The target is TsaE, a tRNA threonylcarbamoyladenosine biosynthesis protein from Desulfuromonadales.

Target sequence: MRTWSLTTACAAETRALGETLGALLTEHLIVGLWGDLGTGKTCLTQGLARGLGVPVEEPVTSPSYTLMNHYSGRLELHHFDLYRLAGPEDLVDLGFDEYLQGGGVVVVEWAERAPGIETEGLSIRLAHAGEEERRIDFVAEGRVAEALLARLAATLTTERGGG

Starting minibinder: MREVIRRVLGNPEQARKLAQQLKVILKIELRESGGKHAAILLANIAILEKGNPTEDQLFDITASTLEHMEPEEAEALRAMLRRRAR

Predicted structure:
């Protein structure tokens, strides 16, 4: 298990963080997003989709009605919103396991509704740290997620230093 | 839209996944609103799970479904269908 945390100053920084994360993704991973409404889960996902190379003309929005939207970039991106689900049975009925076994990236908003889905994956908790500021806490479990988080942290540290 | 539907029907795995997704959407609508789109969603699910649905059957049901939904929900479903047809 590896952890890392930072604070972003605004939505643009949260989106840029997502873009850096997306650019570093090279293989299948489950990414669980935790946090209250308005903390930037969809904003982070928009950045992640951009980092995966999803075209800018493809709008990335929360799949609140459709429950899942998918996008094609360097890897397939399956974007779920669990807010309206009653429990794990709804995920089974949705065929969630088939997406977990795919070769792409699975991003799950409201991961609180299905705890344990990222036991070999990346958990990202977003919280308010001010009006525009966000505290973002990463927990990586498993070899792929831990390596990804280490690379993300190193990349963002060198960006400050390279100025 | 007719070409998007043709492409989804030409891929039985995509048709199955669409039916699964619509079933969960319906389940949630029944819990939250008593199923404001239940009749239309059930019709789409029934056609998709039929052994050999025709293009005309699914097109007619899908077109009717989208016309009876609120604009935001209809657009979300259109986008989802386009992505499945790619």
């Amino acid at each position: 298990m590896r952890t890392w945390s930072l604070t972003t100053a605004c939505a643009a920084e949260t989106r840029a963080l997502g873009e850096t994360l997306g650019a570093l993704l090279t293989e299948h991973l489950i990414v669980g997003l935790w946090g209250d409404l308005g903390t930037g889960k969809t904003c982070l996902t928009q950045g992640l989709a951009r980092g995966l190379g999803v075209p800018v003309e493809e709008p990335v929005t929360s799949p609140s009605y459709t429950l899942m939207n998918h996008y094609s970039g360097r890897l397939e991106l399956h974007h779920f919103d669990l807010y309206r689900l009653a429990g794990p049975e709804d995920l089974v009925d949705l065929g969630f396991d088939e997406y977990l076994q795919g070769g792409g990236v699975v991003v799950v908003e409201w991961a609180e509704r299905a705890p344990g889905i990222e036991t070999e994956g990346l958990s990202i908790r977003l919280a308010h740290a001010g009006e525009e500021e966000r505290r973002i806490d990463f927990v990586a479990e498993g070899r792929v997620a831990e390596a990804l988080l280490a690379r993300l942290a190193a990349t963002l540290t060198t960006e400050r230093g390279g100025g | 839209m007719r070409e998007v539907i043709r492409r989804v029907l030409g891929n039985p795995e995509q048709a199955r996944k669409l039916a699964q997704q619509l079933k969960v959407i319906l389940k949630i609508e029944l819990r939250e609103s008593g199923g404001k789109h239940a009749a239309i969603l059930l019709a789409n699910i029934a056609i998709l799970e039929k052994g050999n649905p025709t293009e005309d059957q699914l097109f007619d049901i899908t077109a009717s479904t989208l016309e009876h939904m609120e604009p935001e929900e209809a657009e979300a479903l259109r986008a989802m269908l386009r992505r499945r047809a790619r």

All structures and binding effects described here were predicted by computation, not measured.

## Candidate 1: Q21N

Binder Q21, on helix 2, hydrogen-bonded to the backbone of target T66 and M68 and lay against L94. With Q21N, the modelled interface deteriorated sharply. The binder could no longer be placed reliably. Asparagine keeps the amide but is one carbon shorter, so it probably could not reach those backbone partners.

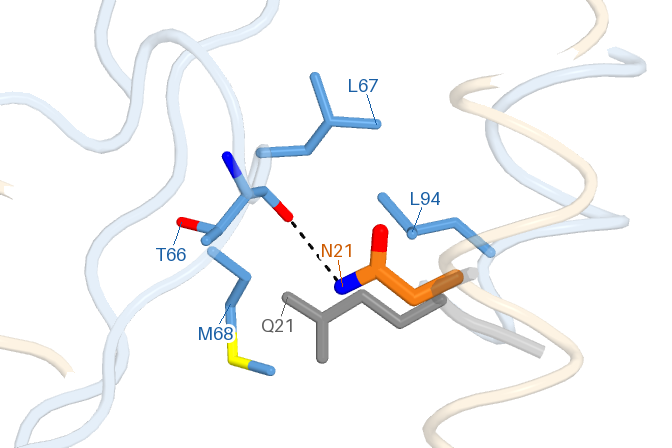
Q21N beside target T66, L67, M68 and L94, with the old side chain gray, the new one orange and target residues blue. The close-ups each come from a single predicted structure, whose polar contacts are dashed; only those that persist from model to model count as bonds in the text.

## Candidate 2: Q20R

The neighbouring binder residue, Q20, only grazed target D93, L94, G95 and E98. Q20R left the score essentially unchanged. The arginine formed a salt bridge with E98, but binder R16 already paired with that glutamate, so a second partner may have added little.

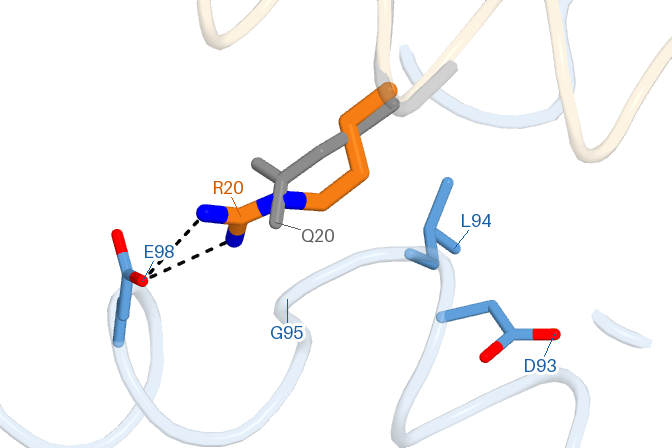
Q20R with target D93, L94, G95 and E98.

## Candidate 3: V24I

Binder V24, on helix 2, rested against target L67, D93 and L94. By the score, V24I was about level with the current lead. Isoleucine kept those contacts and reached target D90, while binder Q21 lost its packing with L94 and K27 its packing with D90. The extra carbon seemed to trade some contacts for others.

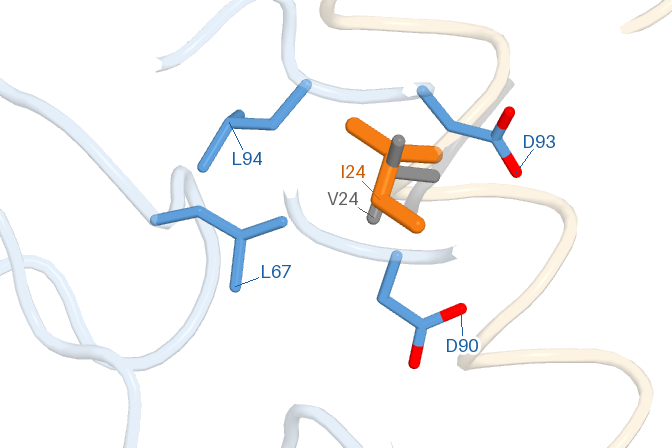
V24I among target L67, D90, D93 and L94.

## Candidate 4: R31Q

Further along helix 2, binder R31 formed a salt bridge with target D90. R31Q made little difference to the modelled interface. Glutamine gave up the bridge and merely brushed target A86, while binder I28 gained contact with target L85. The bridge appeared dispensable here, perhaps because binder K27 also paired with D90.

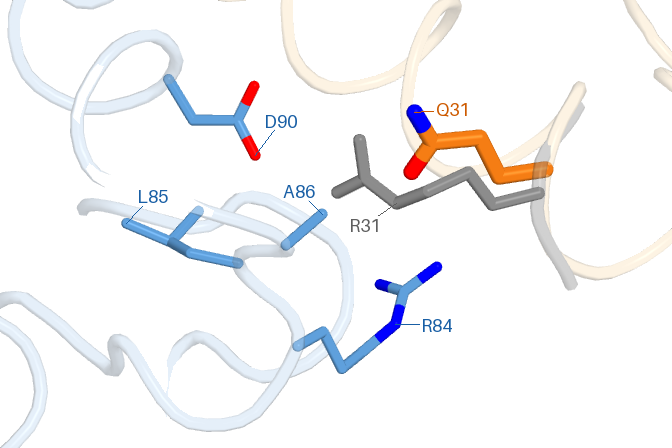
R31Q near target R84, L85, A86 and D90.

## Candidate 5: K27Y

Binder K27 lay against target D90 and formed salt bridges with E89, D90 and D93. The K27Y candidate was far inferior by the score, and no dependable binding arrangement emerged. A flexible, positive lysine suits a cluster of carboxylates, whereas tyrosine probably brought awkward bulk with no charge to offset theirs.

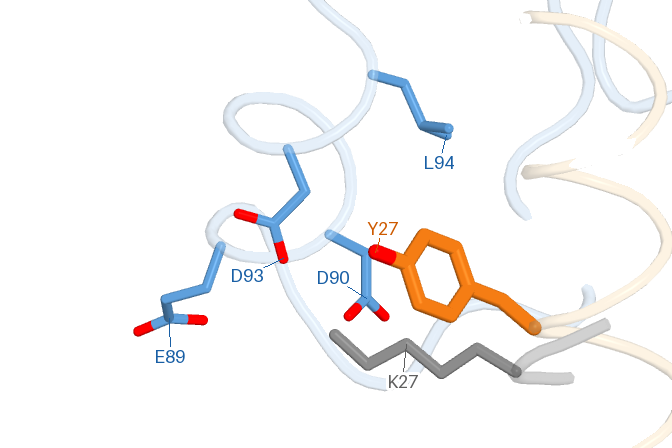
K27Y with target E89, D90, D93 and L94.

## Candidate 6: H37M

Binder H37 sat in a loop, in glancing contact with target Y65. The modelled interface deteriorated with H37M. Methionine found no lasting partner on the target, and binder K27 lost its packing against target D90. These small differences do not clearly explain the result, though histidine may have helped shape the loop.

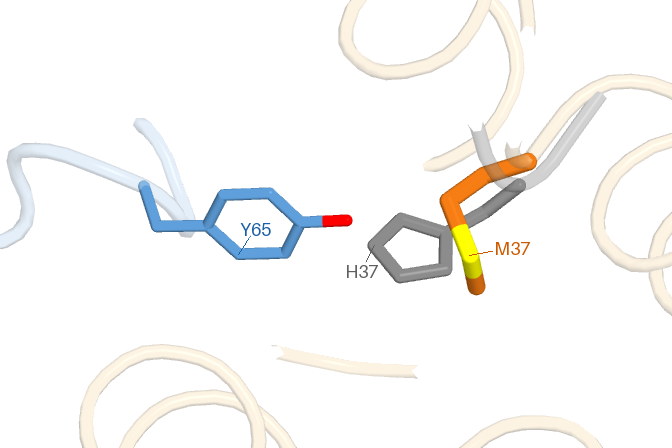
H37M near target Y65.

## Candidate 7: V24A

V24A shortened the binder valine that touched target L67, D93 and L94. The modelled interface improved, and this candidate became the current lead. Of those partners, alanine kept only L94. Binder K17 gained a salt bridge with target E98 and Q20 settled against L94, although Q21 lost its packing with L94 and K27 with D90. A smaller side chain may have let helix 2 seat more comfortably.

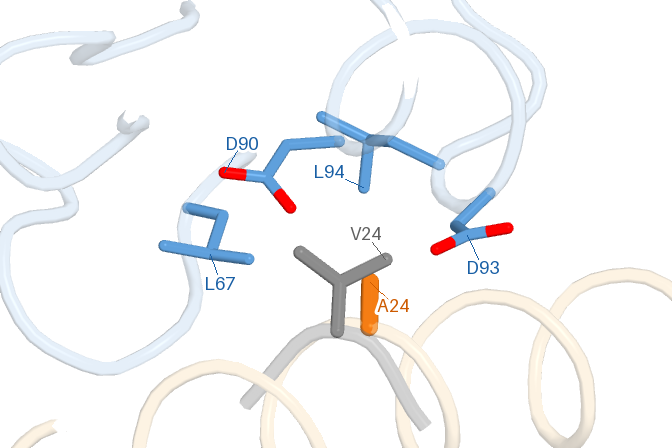
V24A among target L67, D90, D93 and L94.

## Candidate 8: A24G

In the current lead, the methyl group of binder A24 met target L94. A24G, which removed it, was inferior by the score. Glycine made only faint contact with target L67 and L94, though binder E32 gained packing against target R84. Losing the methyl probably cost a useful hydrophobic contact, and glycine also tends to destabilize helices.

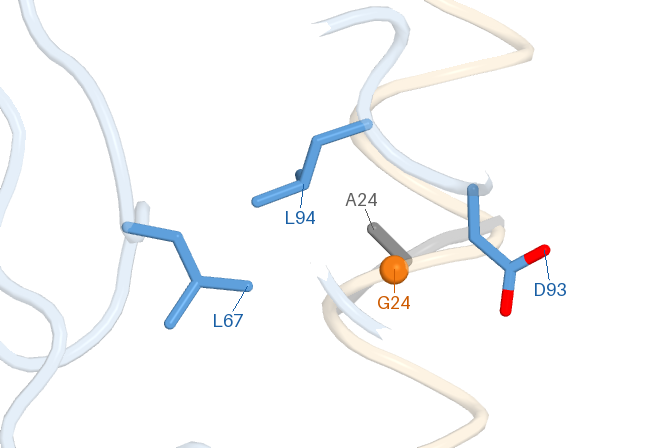
A24G beside target L67, D93 and L94.

## Candidate 9: A24N

A24N put a short amide in place of the binder alanine touching target L94. The score showed a much inferior design, and the position of the binder became uncertain. An amide enclosed by leucines would probably shed water without finding replacement hydrogen bonds.

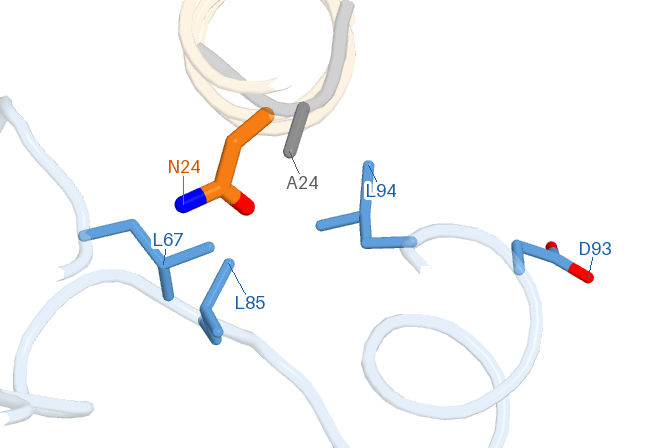
A24N with target L67, L85, D93 and L94.

## Candidate 10: L77H

On helix 5 of the current lead, binder L77 only skimmed target T66. L77H caused a large deterioration in the modelled interface. Histidine touched T66 just as lightly, but contacts shifted elsewhere. Binder K17 lost its bridge to target E98, and binder E29 exchanged its hydrogen bond to target Y65 for a bridge to target R84. Among other shifts, binder H68 bonded to Y65. The polar ring may have disturbed the binder's own packing and altered its fit.

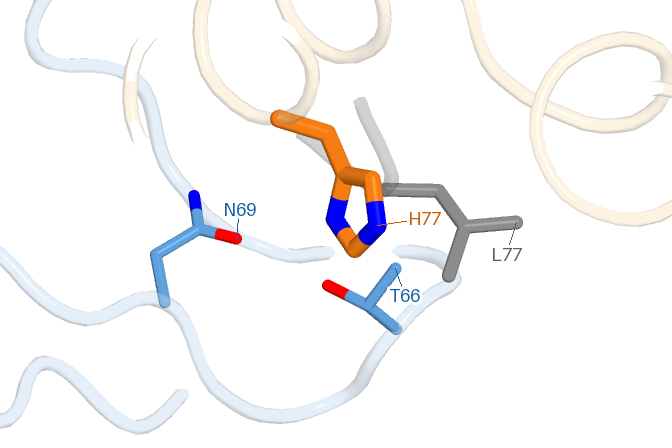
L77H near target T66 and N69, with the old binder overlaid on the new pose.

## Candidate 11: A24L

A24L placed a larger hydrophobic side chain where binder A24 met target L94. This candidate proved inferior to the current lead by the score. Leucine reached target L67 and D90 as well as L94, so wider contact did not mean a better fit. As with valine and isoleucine, its bulk may have held the helix slightly away.

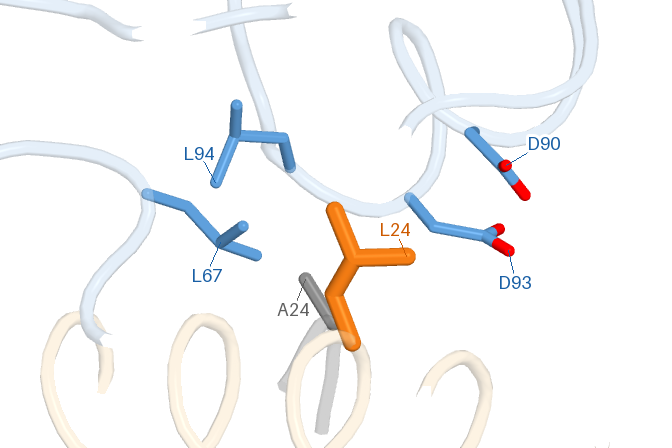
A24L among target L67, D90, D93 and L94.

## Candidate 12: E29Q

Binder E29, on helix 2, hydrogen-bonded to target Y65 and lay against it. With E29Q the modelled interface improved greatly, and the design carrying V24A+E29Q became the current lead.

Glutamine itself held no persistent target contact. Binder K23 gained packing and a salt bridge with target D93, and Q21 regained L94. Meanwhile, binder K17, Q20 and I25 lost their respective contacts with target E98, L94 and Y65. These exchanges do not obviously account for so large a gain. Removing a negative charge may have suited the largely acidic target surface, or freed the helix to settle differently.

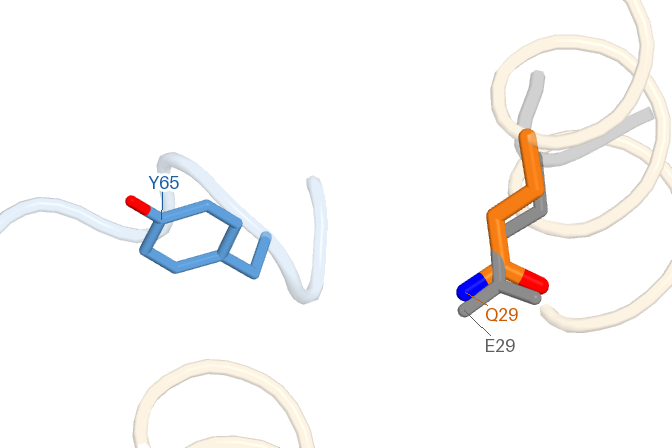
E29Q beside target Y65.

## Candidate 13: R31H

In the current lead, binder R31 leaned on target A86 and bridged to D90. R31H was markedly inferior by the score. Histidine kept A86 but lost the bridge. Binder I28 gained contact with target L85 and D90, and binder E72 left target Y65. Because glutamine had lost the same bridge harmlessly in the starting design, either the rigid ring fitted poorly or the bridge mattered more in this lead.

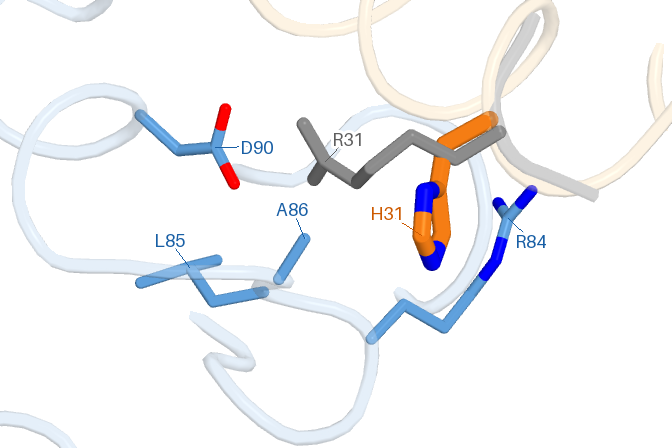
R31H near target R84, L85, A86 and D90.

## Candidate 14: K17F

By this point, binder K17 on helix 2 made only marginal contact with target E98 and Y99. The modelled interface deteriorated steeply with K17F, even though phenylalanine lay against both residues. Replacing a positive charge beside a glutamate with a nonpolar ring probably cost more than the added contact returned.

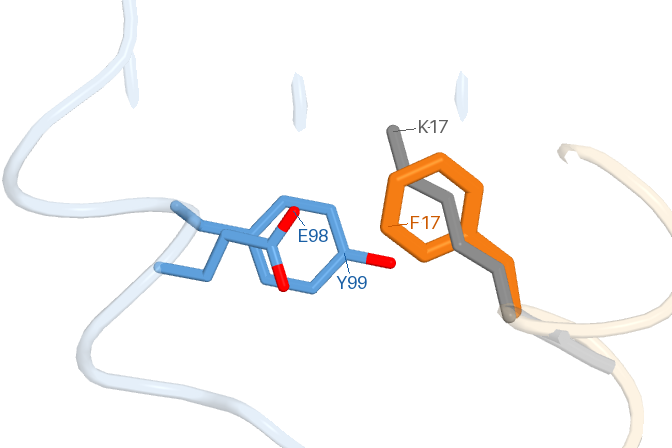
K17F with target E98 and Y99.

## Candidate 15: M80Y

Binder M80, on helix 5, nestled against target T66. M80Y gave an inferior score. Tyrosine left T66 and contacted target M68 and N69 instead, suggesting that its stiff ring could not occupy the space that flexible methionine had filled.

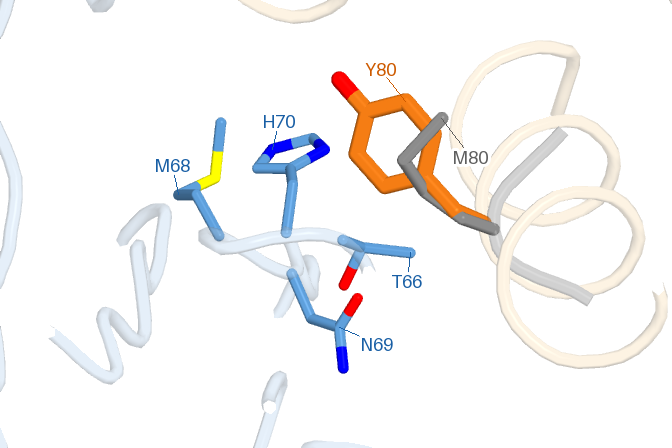
M80Y near target T66, M68, N69 and H70.

## Candidate 16: A24Q

A24Q introduced a long amide at the binder alanine facing target L94. The modelled interface deteriorated substantially. Glutamine touched target D90 and L94, but binder K23 and K27 lost their packing against target D93, and binder R31 left target A86. New contacts from binder Q20, R83 and R84 did not compensate. As with asparagine, a polar group probably suited this tight, partly hydrophobic site poorly.

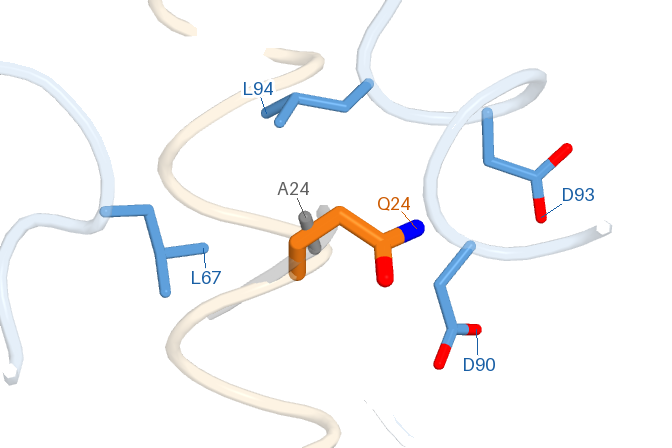
A24Q among target L67, D90, D93 and L94.

## The resulting design

The best design overall carried V24A+E29Q. It was far superior to the start by the score, and its interface was predicted with confidence.

Final sequence: MREVIRRVLGNPEQARKLAQQLKAILKIQLRESGGKHAAILLANIAILEKGNPTEDQLFDITASTLEHMEPEEAEALRAMLRRRAR

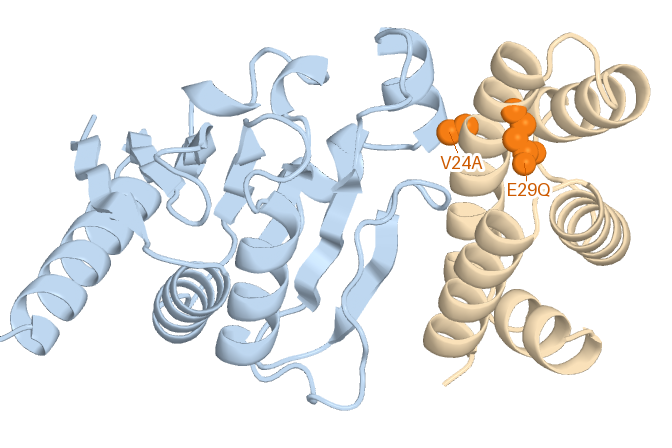
The whole final complex, with the target pale blue, the binder pale orange and side chains that differ from the start as orange spheres.

## What the predictions favor

Binder helix 2 carried much of the modelled interface. The predictions favor glutamine at 21, long enough to reach the backbone of target T66 and M68, and alanine at 24 against target L94. Glycine, larger hydrophobic residues and especially amides were inferior at 24. Binder I25 and I28 covered target L67, though neither was varied.

Around this centre, the predictions favor positive side chains facing the target's acids: binder K23 and K27 by D93, R31 by D90, and R16 and K17 near E98. Of these, K17, K27 and R31 were tested, and each fared badly when replaced by a ring, although glutamine was tolerated at 31 in the starting design. Neutral glutamine was strongly preferred to glutamate at 29, and histidine to methionine at loop position 37.

On helix 5, the predictions favor keeping L77 and M80 against target T66 and avoiding polar rings there. The untested binder residues E72, E73 and A76 met target Y65, while R83 and R86 paired with target E58, and E32 with target R84. Adding bulk merely to gain contacts is best avoided, since both improvements came from changes that left the altered residue touching less of the target.